# Tuning a minibinder against a plasmid stabilization protein

The target is a bacterial plasmid stabilization protein.

Target sequence: MYKIFPYKKAVKYYESLDDKTAKRVNNAIEAISKNPFEGAHIKRLRGTHEGKYRYAVGDLRIVYRVNAEDKTILIEAIGPRGDIYK

Starting binder: MSKEEIEEYLRIFKENSPVISEIAKKHGVEFDPDMPSFLLKSKALLKDLKKYFKENGLKLEIFQ

Predicted complex (target, then binder):
Amino acid sequence: MYKIFPYKKAVKYYESLDDKTAKRVNNAIEAISKNPFEGAHIKRLRGTHEGKYRYAVGDLRIVYRVNAEDKTILIEAIGPRGDIYK
Amino acid sequence: MSKEEIEEYLRIFKENSPVISEIAKKHGVEFDPDMPSFLLKSKALLKDLKKYFKENGLKLEIFQ
Repeated sequence: MYKIFPYKKAVKYYESLDDKTAKRVNNAIEAISKNPFEGAHIKRLRGTHEGKYRYAVGDLRIVYRVNAEDKTILIEAIGPRGDIYK
Repeated sequence: MSKEEIEEYLRIFKENSPVISEIAKKHGVEFDPDMPSFLLKSKALLKDLKKYFKENGLKLEIFQ
């Protein structure tokens, strides 16, 4: 499993979620930690976000990057689909 | 985060692991200081950790 390090912005957004949505994010983070590269919810990002991934949770997105050498995932942002990539 | 920031993160959690483990256990979360994925497993846990860090002068950027 990969180590998870959330950025401050991701932690702040997570804290703002209602309990049911937060639980869905909890499950997503666990899935990411087990296999950050592949899955139905995972897409590799391109362009200005080259080298990053996103995990889809309903209308939310979890944006992260992976350091495979250190087995580390940086959770850079959590937010609504339309706003997360800005 | 730089490698140095990650190592400091892990060091702080490891040095305080008995208390952090107790806090996590109260929320039904198993704490592994080498795998601190637990931060996004419960909002209540996160709240208690931030309180502990603040009261004890422990600094993590993600809690500020």

All structures and binding outcomes here are computed predictions, not measurements.

## The sheet surface and the helix beside it

Round 1: What does p.Leu10Glu + p.Met35Phe + p.Glu61Asp do to the starting binder?

Prediction: The set is expected to enhance affinity and becomes the best design so far. Binder Glu10 still rests against target Phe5 and adds a salt bridge to target Lys3, a plausible source of the gain. Binder Phe35 concentrates on that same lysine, whereas methionine also reached target Met1 and Tyr2. Binder position 61 still only grazes target Lys8.

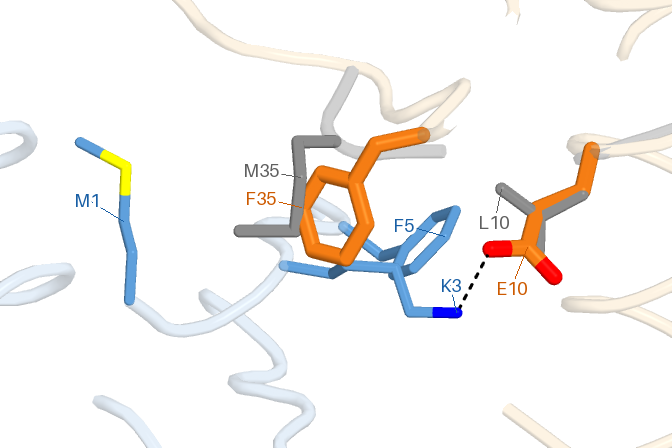
With the old binder overlaid on the new pose, p.Met35Phe + p.Leu10Glu is shown with old side chains gray, new ones orange, and target Met1, Lys3 and Phe5 blue. These views use one predicted model apiece and draw its polar contacts as dashes; a bond that most other predictions lack is treated as absent in the text.

Round 2: How does p.Met1Val + p.Ser42Trp + p.Leu46Val compare with that design?

Prediction: It is computed to be strongly unfavorable. Beforehand, binder Met1 lies against target Phe5, Tyr7 and Leu74, while binder Ser42 and Leu46 both engage target Tyr14. Valines may lack the reach and tryptophan may crowd the loop, but no reliable complex emerges to show this.

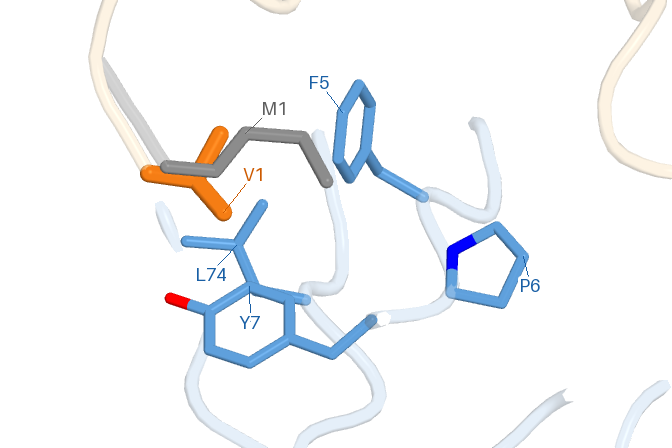
The site of p.Met1Val is shown with target Phe5, Tyr7 and Leu74.

Round 3: What follows from p.Phe35Asn + p.Phe38Ala + p.Lys43Gly?

Prediction: These replacements are expected to reduce affinity sharply. The binder's placement becomes uncertain. Glycine removes a side chain that lay along target Tyr14 and Ala22 and paired with Asp19, while the lost rings had covered target Lys3 and Pro6. The blame cannot be divided among them.

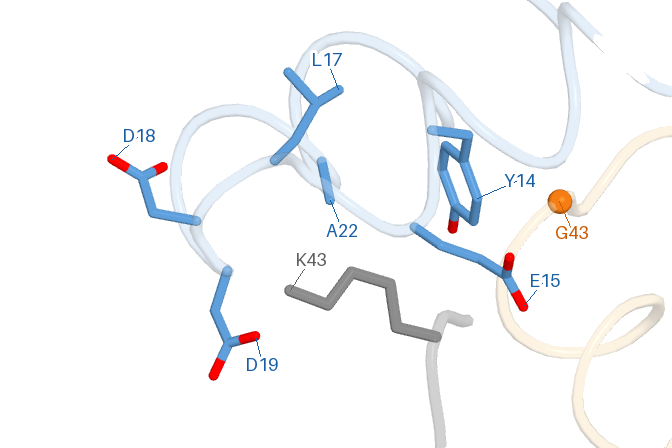
Overlaid on the earlier pose, p.Lys43Gly appears beside target Tyr14, Asp19 and Ala22.

Round 4: How does p.Ile6Leu + p.Leu40Phe + p.Asp61Ser fare?

Prediction: The combination is predicted to be deleterious. Binder Phe40 keeps leucine's contacts with target Pro6, Tyr14 and Ile29 and adds Ile4. However, binder Ser37 and Ser42 lose their hydrogen bonds to the target, suggesting that the larger ring displaces the loop. The other replacements keep their partners.

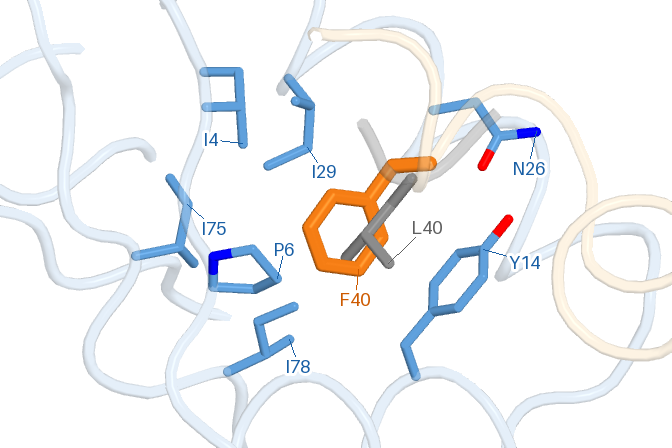
Target Ile4, Pro6, Tyr14 and Ile29 surround p.Leu40Phe.

Round 5: What is the effect of p.Ile6Lys + p.Pro18Asp + p.Lys50Arg?

Prediction: It is computed to be unfavorable. Binder Lys6 stays on target Phe5 and gains a salt bridge to target Asp70, binder Arg50 preserves the pairing with target Glu15, and binder position 18 remains off the interface. Binder Ser37 again loses its hold, so the new charge pair may not repay losses elsewhere.

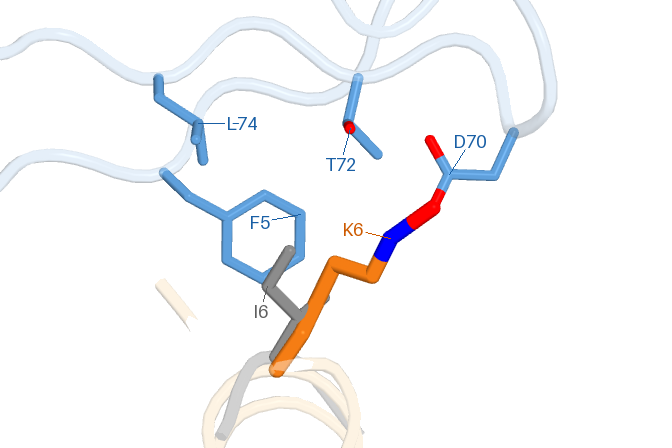
The view of p.Ile6Lys includes target Phe5 and Asp70.

Round 6: Where does p.Lys3His + p.Glu10Phe + p.Gln64Asp lead?

Prediction: The set is expected to reduce affinity. Binder Phe10 meets target Lys3, Ile4 and Thr72, but gives up glutamate's salt bridge and its contact with target Phe5. Binder Asp64 loses a backbone hydrogen bond to target Lys12, and binder His3 merely brushes target Asp70. The new packing apparently cannot replace what is lost.

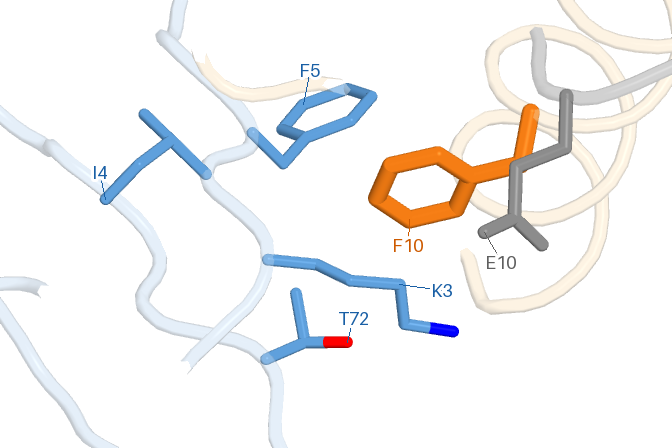
Target Lys3, Ile4, Phe5 and Thr72 are drawn around p.Glu10Phe.

## The binder's central loop and its surroundings

Round 7: What happens with p.Leu39Pro + p.Leu40Pro + p.Asp61Glu?

Prediction: This variant is predicted to be deleterious. Binder Leu40 had filled a hydrophobic patch formed by target Pro6, Tyr14 and Ile29. The shorter, more constrained proline leaves it, which probably explains the decline. Binder Pro39 and Glu61 make only glancing contact.

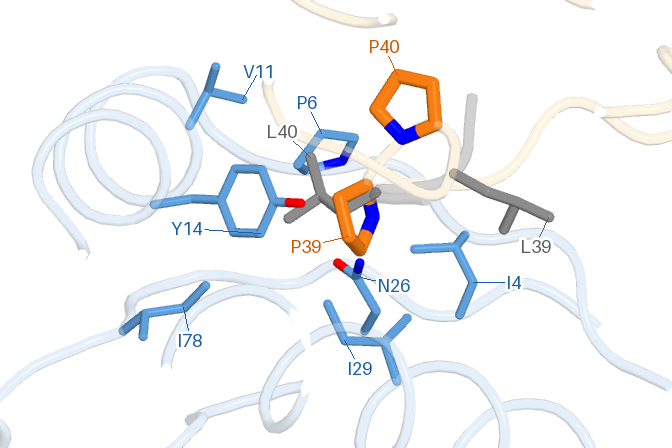
The pair p.Leu40Pro + p.Leu39Pro is shown with target Pro6, Tyr14 and Ile29.

Round 8: How does the loop respond to p.Pro36Tyr + p.Leu39Lys + p.Ser42Ile?

Prediction: The change is computed to be highly unfavorable. No dependable binding arrangement is found. Of the original binder residues, only Ser42 had a firm contact, a backbone hydrogen bond to target Tyr14. Contacts therefore explain little, though the loop's shape may be disturbed.

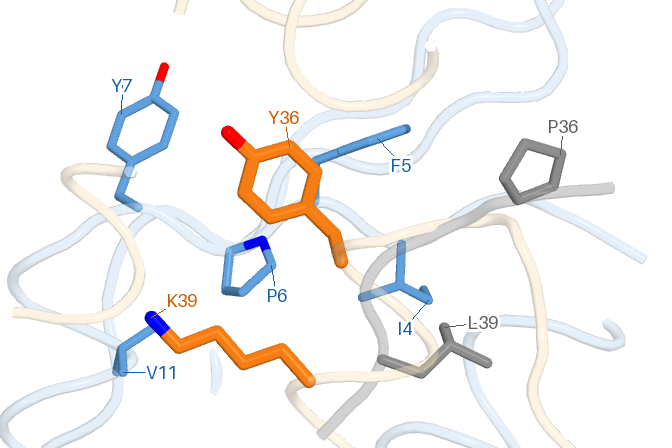
An overlay on the earlier pose shows p.Pro36Tyr + p.Leu39Lys with target Ile4, Phe5 and Pro6.

Round 9: What comes of p.Ser17Ala + p.Phe38Leu + p.Ala44Gly?

Prediction: The set is predicted to be beneficial, and all three replacements join the best design so far. The contacts do not explain why: binder Leu38 gives up phenylalanine's contact with target Pro6, and binder positions 17 and 44 have no lasting target contact before or after. Alanine generally suits helices better than serine, so the benefit could lie within the binder's fold.

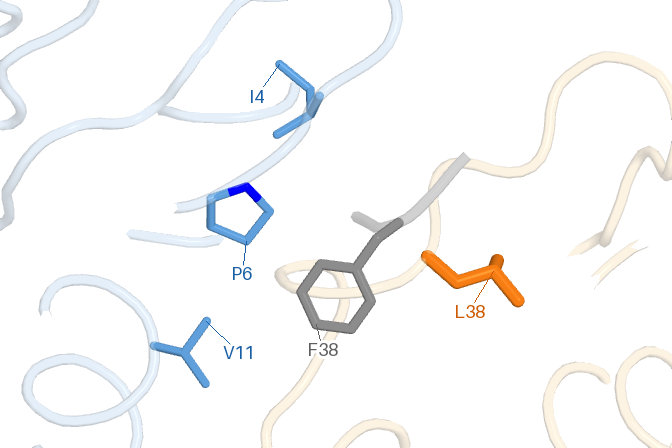
Target Ile4, Pro6 and Val11 accompany p.Phe38Leu.

Round 10: How does p.Glu10Ser + p.Leu40Arg + p.Ser42Phe affect the updated design?

Prediction: It is expected to reduce affinity greatly. The resulting complex is too uncertain to interpret. Serine cannot reproduce binder Glu10's salt bridge to target Lys3, and arginine would bring a charge into the hydrophobic patch that binder Leu40 occupied. Either could be costly.

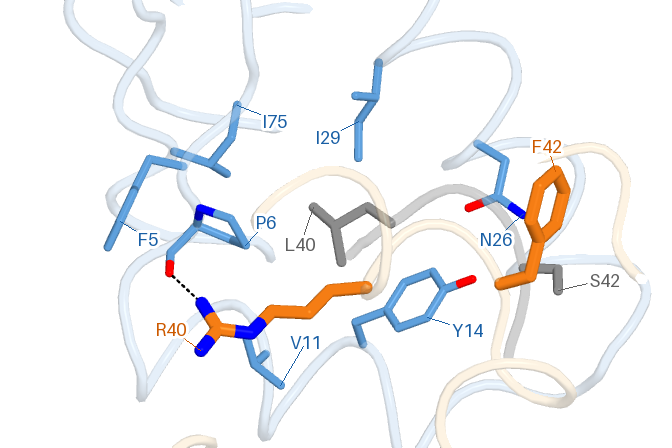
The sites of p.Leu40Arg + p.Ser42Phe appear with target Pro6, Tyr14, Asn26 and Ile29.

Round 11: What about p.Glu10Ile + p.Ser42Gln + p.Ile62Gln?

Prediction: Computed to be favorable, this set is carried into the best design so far. Binder Gln62 trades isoleucine's contact with target Lys8 for a hydrogen bond to the target's Pro6 backbone and contact with its Val11. An amide may suit that exposed backbone better. Binder Ile10 stays on target Phe5 without the salt bridge, which thus appears dispensable, and binder position 42 remains peripheral.

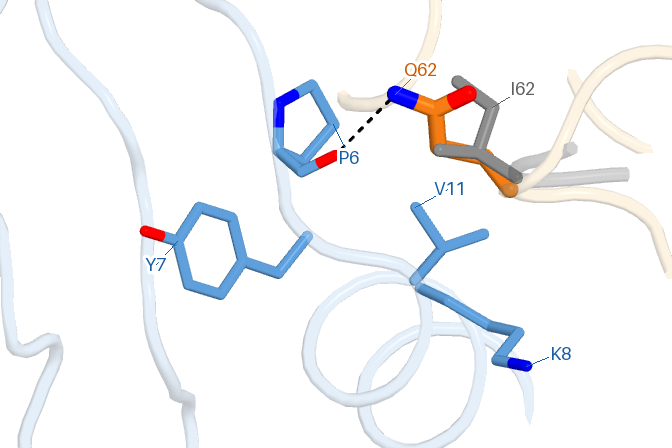
Target Pro6, Tyr7, Lys8 and Val11 frame p.Ile62Gln.

## The charged rim and the patch around target Phe5

Round 12: What does p.Phe35Trp + p.Lys50Thr + p.Gln64Glu bring?

Prediction: It is predicted to be strongly deleterious. Binder Trp35 keeps the same partners, target Met1, Tyr2 and Lys3. Short, uncharged binder Thr50 loses the salt bridge to target Glu15, and binder Glu64 loosens from target Lys8. The lost charge pair is a likely contributor.

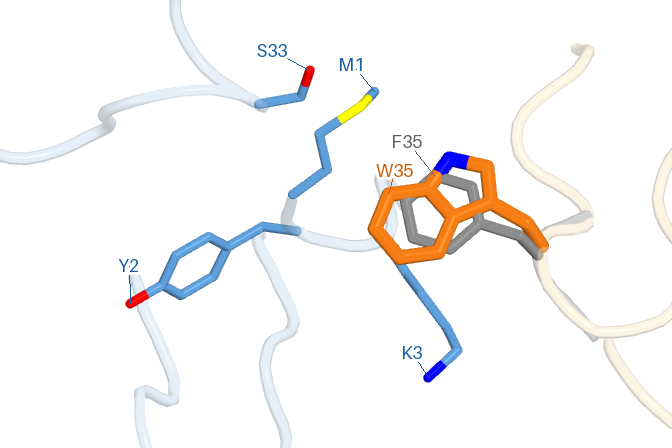
The replacement p.Phe35Trp is drawn with target Met1, Tyr2 and Lys3.

Round 13: How does p.Met1Leu + p.Tyr9Trp + p.Gln64Trp perform?

Prediction: Together they are expected to reduce affinity substantially. The binder cannot be placed with confidence. Its Met1 and Tyr9 had both pressed against target Phe5, and its Gln64 against target Lys8. Branched leucine and bulky tryptophan may fit poorly despite being hydrophobic.

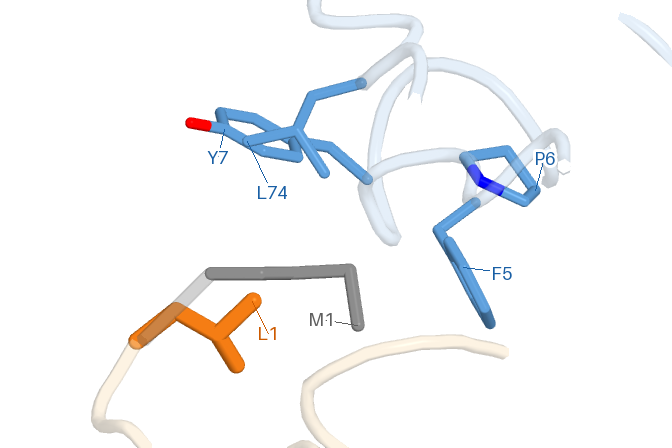
Superimposed on the earlier pose, p.Met1Leu is shown with target Phe5, Tyr7 and Leu74.

Round 14: What results from p.Met1Trp + p.Phe35Glu + p.Leu39Tyr?

Prediction: The trio is computed to be very unfavorable. With no trustworthy structure, only the old contacts offer clues. Large rings replace binder Met1 on target Phe5 and binder Leu39 on target Pro6, while a charge replaces the ring covering the target's N-terminus. Each could upset the packing.

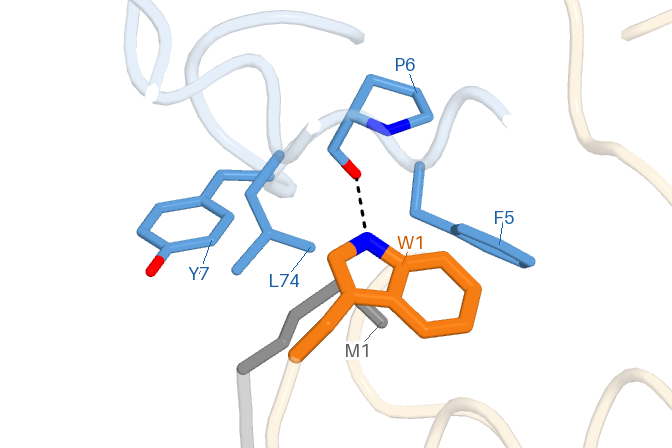
Target Phe5, Pro6, Tyr7 and Leu74 are shown around p.Met1Trp.

Round 15: What changes with p.Ile6Val + p.Tyr9Val + p.Lys41Thr?

Prediction: The replacements are predicted to be markedly deleterious. Both valines still touch target Phe5, and binder Thr41 retains the backbone hydrogen bond to target Asn26. Binder Lys50 packs less against target Glu15, but the contacts hardly explain so large a drop. Smaller side chains may cover target Phe5 less completely.

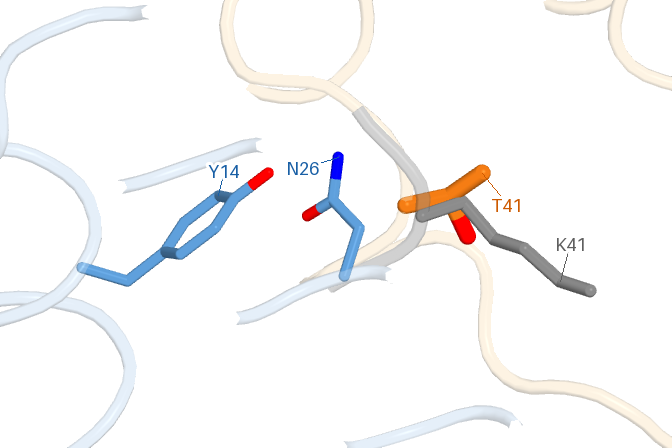
The view of p.Lys41Thr includes target Tyr14 and Asn26.

Round 16: How does the binder take p.Met1Tyr + p.Ile6Ser + p.Leu39Asp?

Prediction: This set is expected to reduce affinity steeply. Its binding position is unresolved. Binder Met1 and Ile6 had covered target Phe5, and binder Leu39 target Pro6. Serine and aspartate probably match those nonpolar surfaces poorly, and tyrosine lacks methionine's flexibility.

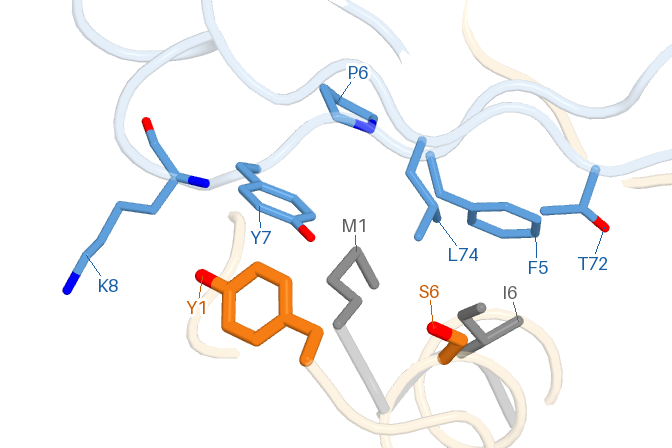
Laid over the earlier pose, p.Met1Tyr + p.Ile6Ser appears with target Phe5, Tyr7 and Leu74.

Round 17: What is the outcome of p.Tyr9Leu + p.Lys43Arg + p.Lys50Met?

Prediction: It is computed to be strongly unfavorable. No convincing complex forms in the model. Binder Lys43 had paired with target Asp19 and hydrogen-bonded to the target backbone at Glu15 and Leu17, a geometry arginine may not match. The set also removes a ring from target Phe5 and the charge facing target Glu15, so the cause stays open.

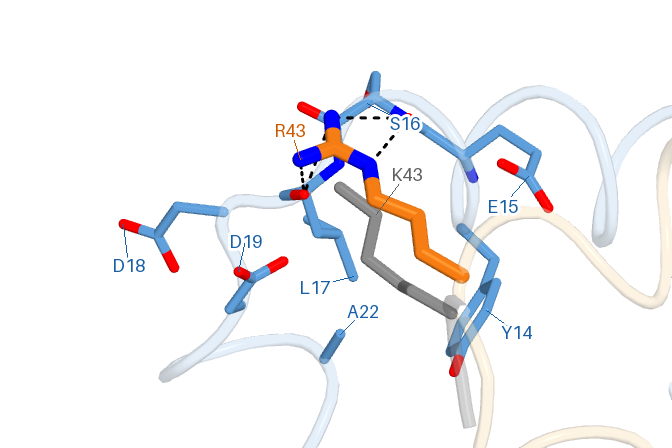
Target Tyr14, Glu15, Leu17 and Asp19 surround p.Lys43Arg.

## The whole interface

The best design overall comes from round 11, retains replacements from rounds 1 and 9, and is predicted to bind far better than the start.

Final binder: MSKEEIEEYIRIFKENAPVISEIAKKHGVEFDPDFPSLLLKQKGLLKDLKKYFKENGLKLDQFQ

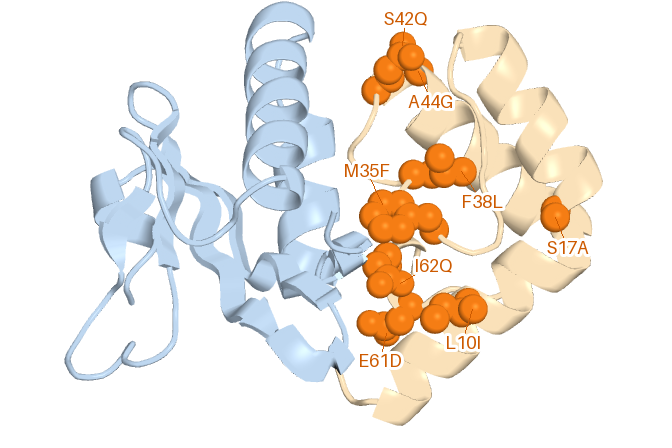
The final complex shows the target in pale blue and the binder in pale orange, with side chains that differ from the start as orange spheres.

Because replacements always come in groups, preferences at single positions are inferences. Around target Phe5, the predictions favor a close nonpolar cover: flexible Met1, branched Ile6 and aromatic Tyr9 on the binder. Binder position 10 accepts isoleucine or glutamate, both of which keep that contact.

In the binder's central loop, they favor Phe35 against the target's N-terminus, Leu39 on target Pro6, and Leu40 among target Pro6, Tyr14, Ile29 and Ile75. Hydrogen bonds flank this packing, from binder Ser37 to target Ile4 and from the binder's Lys41 backbone to target Asn26.

Along the target's helices, they favor binder Lys43 and Lys50 opposite target Asp19 and Glu15, with hydrophobic binder Leu46 between them. Polar binder Gln62 reaches the backbone of target Pro6.

The predictions disfavor sets that replace binder Met1, shrink the cover over target Phe5, put a ring, proline or charge at binder position 39 or 40, add hydrophobic bulk at binder position 42, or replace either salt-bridging lysine, even with arginine.